Engineer: The target is the PEP-CTERM protein-sorting domain-containing protein from Paucibacter sp. KCTC 42545.

Target sequence: MLATAASAAAAPVTLTWEDGIGSASFVGNSTGKNEFSLDLSALGNVNELYINVSSSFAKKSGFDISSVTLGDQVFTAVHNDDGSKRFSGFDNFEFSALNVKPGQFTLTIFGTSLGGAFGGNINVSGAPLTGPAIPAIPEPSTYALLLAGIGAVALVARRRKSDF

Starting minibinder: DLELFQEILRLHEKAGREIEKFLERTGDIKKAMYFADINKIHYNNLQRATTSEAMEVLKTQFENLIEAAQ

Analyst: Every structure and binding effect discussed here is computed, not measured.

Engineer: What does D37P/A54S do to the binder?

Analyst: Predicted binding is essentially unchanged. In the binder's second helix, Pro37 gives up the hydrogen bond from Asp37 to target His79, while Ser54 in the third helix only grazes the target, as alanine does. The binder shifts and its Ile38 reaches His79, which may compensate. The starting design remains the reference.

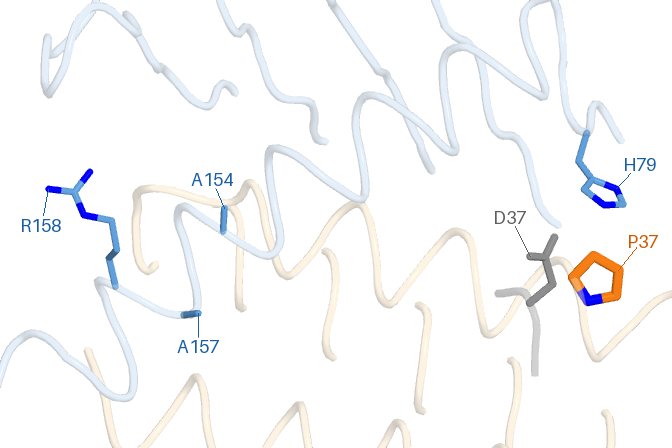
D37P with target His79, showing the old side chain in gray, the new one in orange and target residues in blue. These views use one predicted model apiece and draw its polar contacts as dashes; the discussion ignores those that don't recur across predictions.

Engineer: How about R48Y/E53R?

Analyst: Predicted affinity falls. Arg48, late in the second helix, lies against target Tyr50 and Asn121; tyrosine keeps Asn121 but trades Tyr50 for Asn123. Arg53 meets target Val27 just as glutamate does. Losing the arginine's fit against an aromatic ring could be the cost, though the swaps aren't separated.

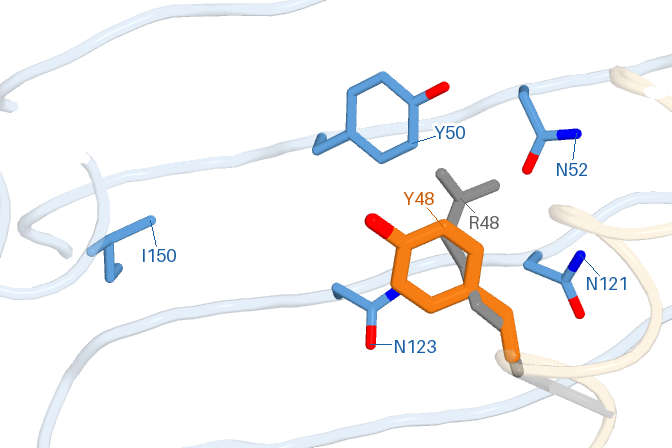
R48Y with target Tyr50, Asn121 and Asn123.

Engineer: And T50Q/Q61W?

Analyst: That design comes out behind in the prediction. Binder Thr50, in the loop between the second and third helices, hydrogen-bonds to target Ser25 through both side chain and backbone; glutamine keeps only the backbone link. Trp61 covers target Ser54 through Ser56 but loses Gln61's bond to the Ser54 backbone. These serine-rich strands seem to favor well-placed polar groups over bulk.

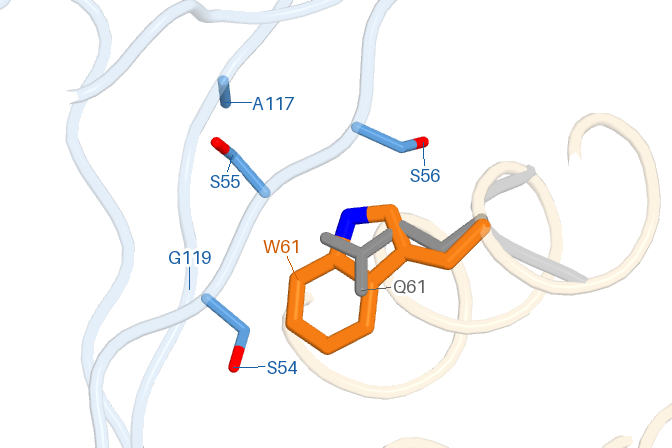
Q61W with target Ser54, Ser55, Ser56 and Gly119.

Engineer: What happens with I41A/N64F?

Analyst: The predicted effect is neutral. Ala41 gives up isoleucine's packing against target Phe90 and Asn92. Phe64, in the third helix, replaces asparagine's hydrogen bonds to target Ser56 and Ser61 with packing on those residues, Phe57 and Gly62. New bonds from binder Asn45 and Gln61 may offset the losses. Neither swap is kept.

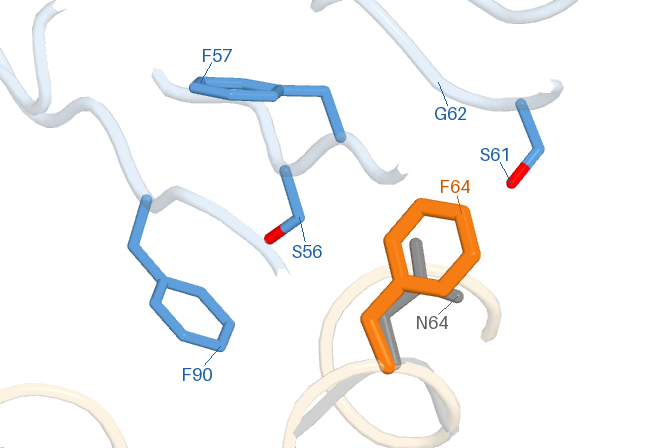
N64F with target Ser56, Phe57, Ser61 and Gly62.

Engineer: What about I38L/V57F?

Analyst: Computed binding goes down. Leu38 still rests on target Phe90, but Phe57 leaves the target's Val27, which valine touches, and lies across Ala117, Phe118 and Gly119. The hydrogen bonds along the third helix rearrange as the binder moves, so the ring may be too large there.

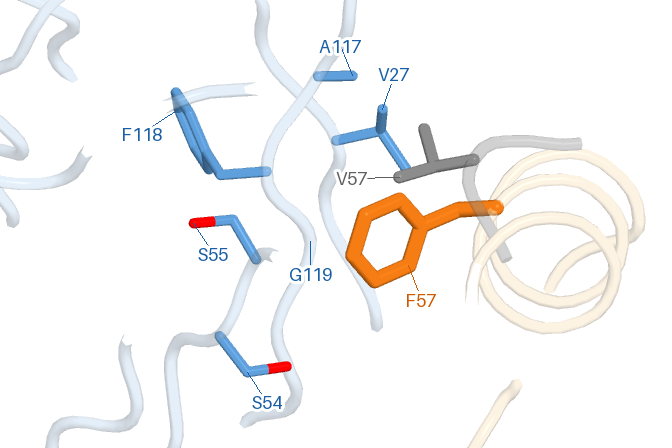
V57F with target Val27, Ala117, Phe118 and Gly119.

Engineer: How does I29L/E53R fare?

Analyst: It comes out level in the prediction, so the reference stays. Binder position 29 has no lasting target contact with either side chain, and Arg53 again meets target Val27. Reversing that charge appears tolerable, which points to R48Y as the likelier problem in the earlier pair.

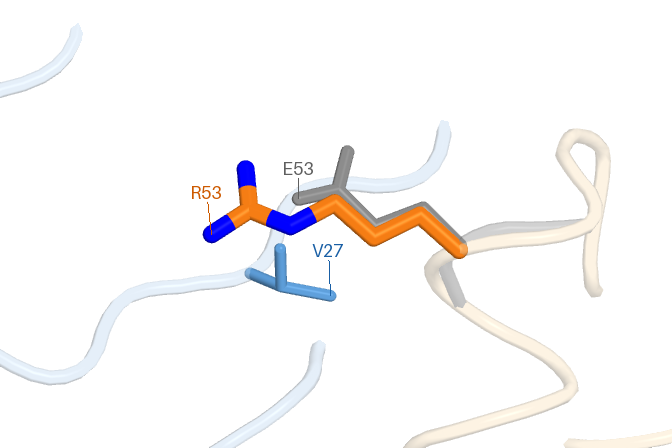
E53R with target Val27.

Engineer: What comes of K31F/I41P?

Analyst: The predicted effect is negative. Phe31 finds target Phe87, where lysine has no steady partner, but Pro41 loses target Phe90 and only brushes Asn92. Alanine gives up similar packing in a neutral design, so proline's tendency to distort a helix is a plausible cause, though Phe31 could contribute.

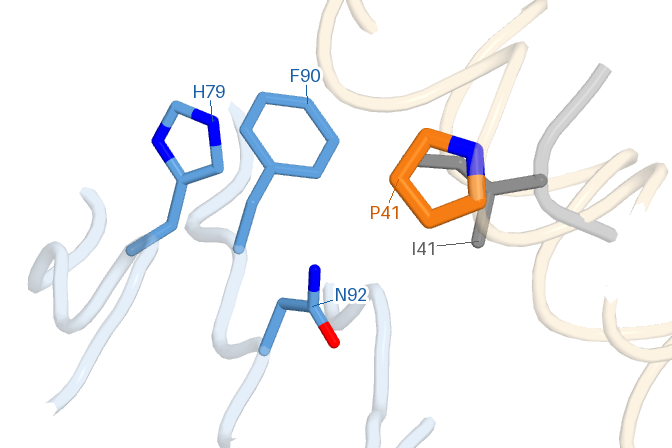
I41P with target Phe90 and Asn92.

Engineer: And K40S/H42M?

Analyst: Predicted affinity rises, and this design becomes the reference. Neither Lys40 nor Ser40 holds a target contact, and Met42 drops histidine's bond to target Ser56 and its packing on Phe90. The gain may come from how the binder resettles: its Ile38 reaches target His79, Asn45 gains a backbone-mediated bond with target Asn121, and Gln61 adds one to target Ser54. Other contacts are lost, however, and neither swap can take the credit alone.

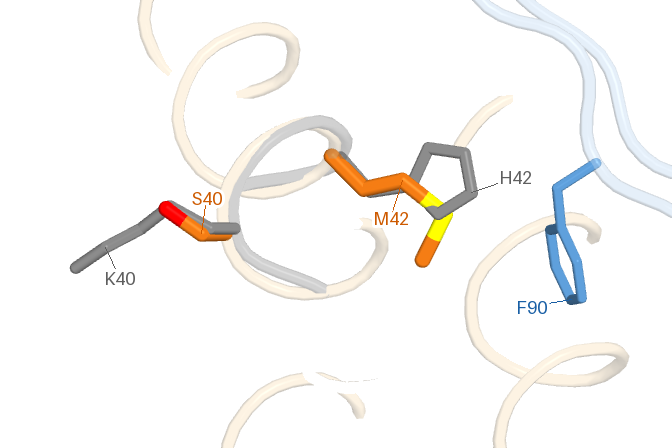
H42M and K40S with target Phe90.

Engineer: What does E53W/L65V do on that background?

Analyst: Predicted binding is reduced. Trp53 touches only target Val27, so its size brings no new partner. Shortening Leu65 to valine takes it off target Phe90, and binder Asn64 loses Ser56 and Phe90 too. A looser end of the third helix is a reasonable explanation.

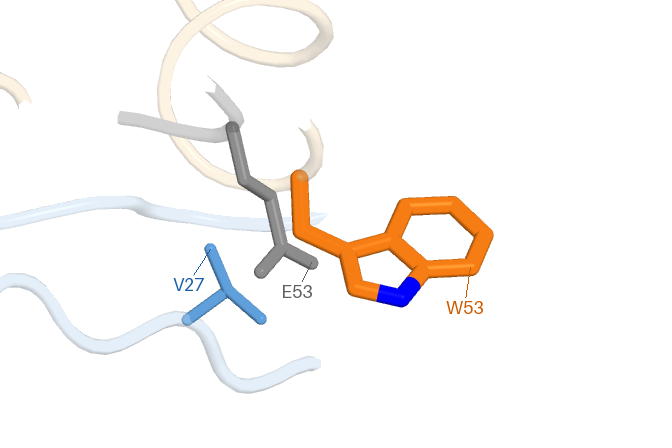
E53W with target Val27.

Engineer: How about I8T/D37E?

Analyst: Computed binding holds steady, and neither swap is carried forward. Position 8, in the binder's first helix, makes no steady target contact either way. The longer Glu37 leans on target His79 instead of hydrogen-bonding to it, again suggesting that this bond is dispensable.

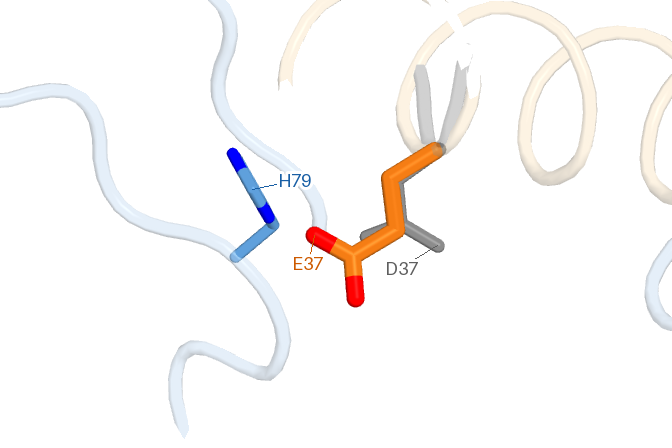
D37E with target His79.

Engineer: And L2E/Q47L?

Analyst: There is no appreciable predicted effect. Binder position 2 stays free of the target. Leu47 picks up target Ala152, in a hydrophobic stretch outside the main site, where glutamine has no partner. That contact brings no evident benefit, and the reference stands.

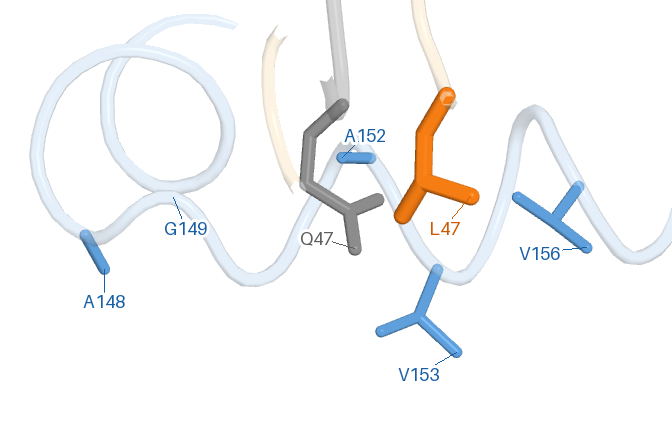
Q47L with target Ala148, Ala152 and Val153.

Engineer: What happens with F35Y/E53L?

Analyst: It comes out ahead in the prediction and is the new reference. Binder position 35 lacks a steady target contact with either ring. Leu53, early in the third helix, takes over glutamate's contact with target Val27. A medium-sized hydrocarbon plausibly suits valine better than a charged group does, but the pose also shifts, and Tyr35 may contribute indirectly.

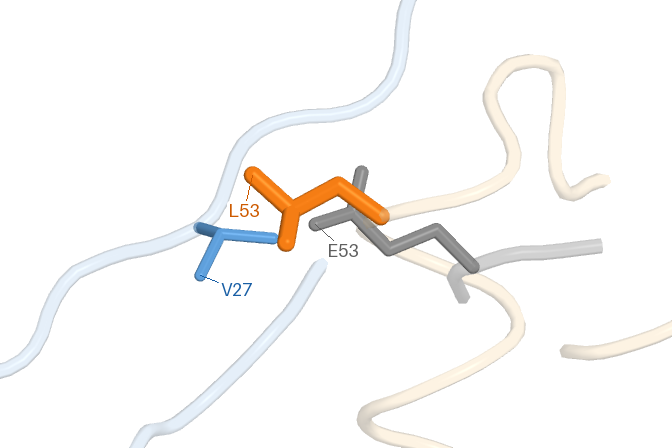
E53L with target Val27.

Engineer: What about L2D/F5Y?

Analyst: Predicted binding is unchanged. Both swaps make the first helix more polar at positions with no lasting target contact, before or after. Binder Asn45 adds a bond to target Asn92 without evident gain, and the swaps are dropped.

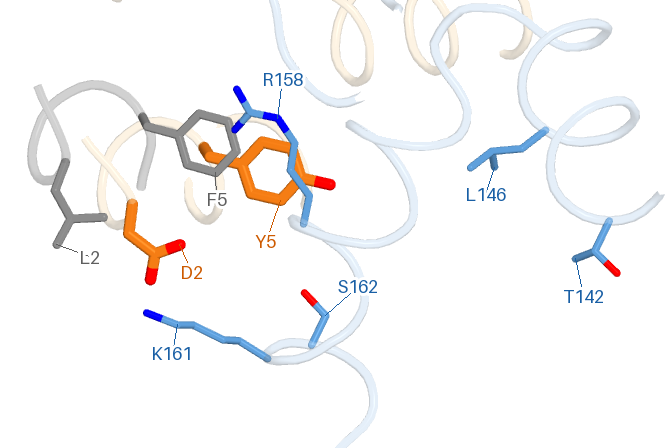
F5Y and L2D with target Thr142, Leu146 and Arg158.

Engineer: How does M33H/A54L compare?

Analyst: Predicted affinity stays about where it is. Binder position 33 remains out of contact. Leu54 packs against target Ser25, Val27, Gly119 and Gly120, far more than alanine manages, while binder Thr50 slips off target Ala24. There seems to be room for leucine but no net reward, so the reference is retained.

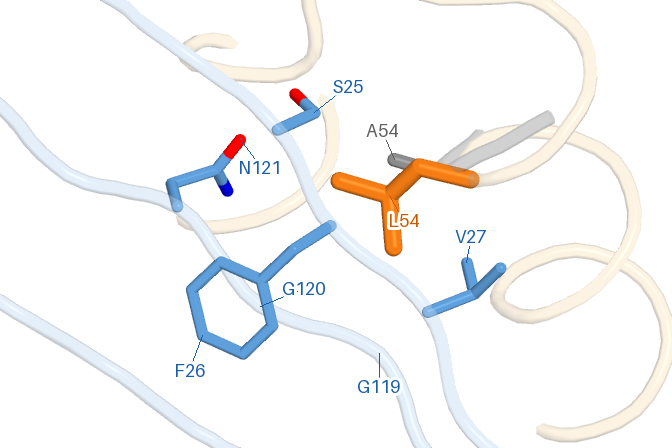
A54L with target Ser25, Val27, Gly119 and Gly120.

Engineer: And N45Y/L58R?

Analyst: Computed binding goes down sharply. Binder Asn45 hydrogen-bonds to target Asn52 and Ser54; tyrosine merely packs against them, bonding to Glu94 instead. Arg58 bonds to target Ser54 and the Gly119 backbone, where leucine hardly makes contact. Meanwhile binder Gln61 loses its packing on Ser54 and its bond to that backbone, and Ile41 leaves target Asn92. The larger side chains probably crowd this polar center, and their new bonds don't repay the disruption.

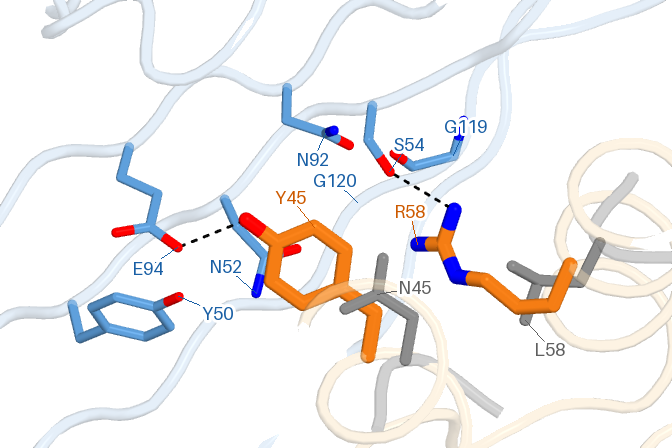
N45Y and L58R with target Asn52, Ser54, Glu94 and Gly119.

Engineer: What does D37Q/I41A give?

Analyst: It falls behind in the prediction. Gln37 loses aspartate's bond and packing with target His79, and Ala41 withdraws from target Asn92. Changes at each position appear in earlier neutral designs, so weakening neighboring turns of the helix together may be what costs here.

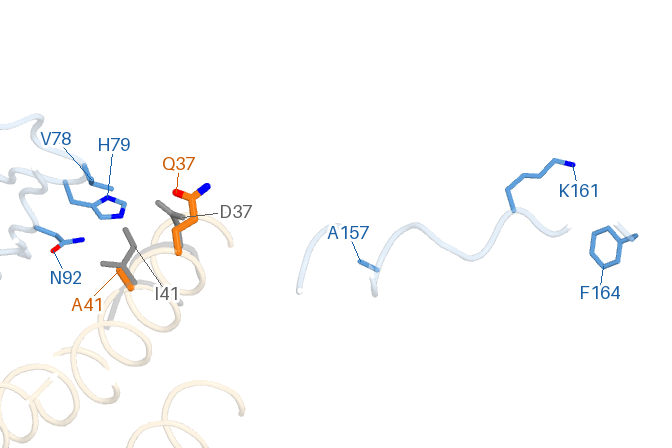
D37Q and I41A with target His79 and Asn92.

Engineer: How about L2I/Y34V?

Analyst: Predicted affinity drops. Binder Tyr34 lays its ring against target His79 and hydrogen-bonds to Asp81; valine scarcely reaches the histidine and has no hydroxyl to offer. Binder Leu65 also leaves target Phe90, although Ile41 and Met42 move onto it. Position 2 remains out of contact and tolerates other swaps, making the lost tyrosine the likelier cause.

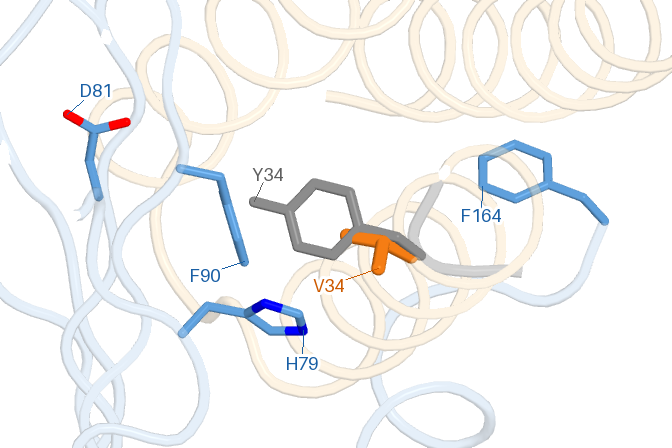
Y34V with target His79 and Asp81.

Engineer: Which design is best overall?

Analyst: The one carrying F35Y/K40S/H42M/E53L. Its predicted binding is improved over the start, and its interface is modelled with confidence.

Final sequence: DLELFQEILRLHEKAGREIEKFLERTGDIKKAMYYADINSIMYNNLQRATTSLAMEVLKTQFENLIEAAQ

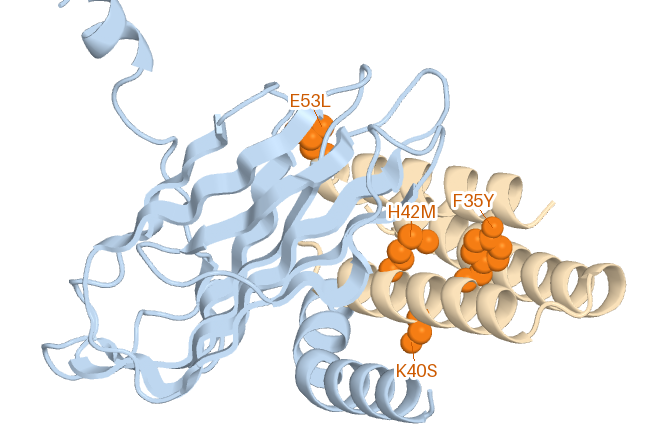
The whole final complex, with the target in pale blue, the binder in pale orange and side chains that differ from the start as orange spheres.

Engineer: So what does this target want from a binder?

Analyst: The predictions favor two helices lying across its strands, with fitted polar groups in the middle. Binder Asn45 and Gln61 supply amides for target Asn52 and Ser54, Asn64 bonds to target Ser56, and the small hydroxyl side chain of loop residue Thr50 pairs with target Ser25. Binder Arg48 offers a long side chain against target Tyr50 and Asn121, with a bond to Asn123.

Around that center, they favor moderate aliphatic side chains: binder Leu53 and Val57 on target Val27, Ile38 and Leu65 on target Phe90, and Ile41 on target Asn92. Binder Tyr34 provides a ring for target His79 and a hydroxyl for Asp81, supported by the more replaceable Asp37. Position 42 needs no direct contact, and the first-helix swaps seem to matter little.

The predictions argue most strongly against enlarging binder positions 45 and 58 together. They also discourage large rings at 48, 57 or 61, proline at 41, shortening 34 or 65, and weakening 37 and 41 at once. Because the swaps come in pairs, each single-position preference is an inference.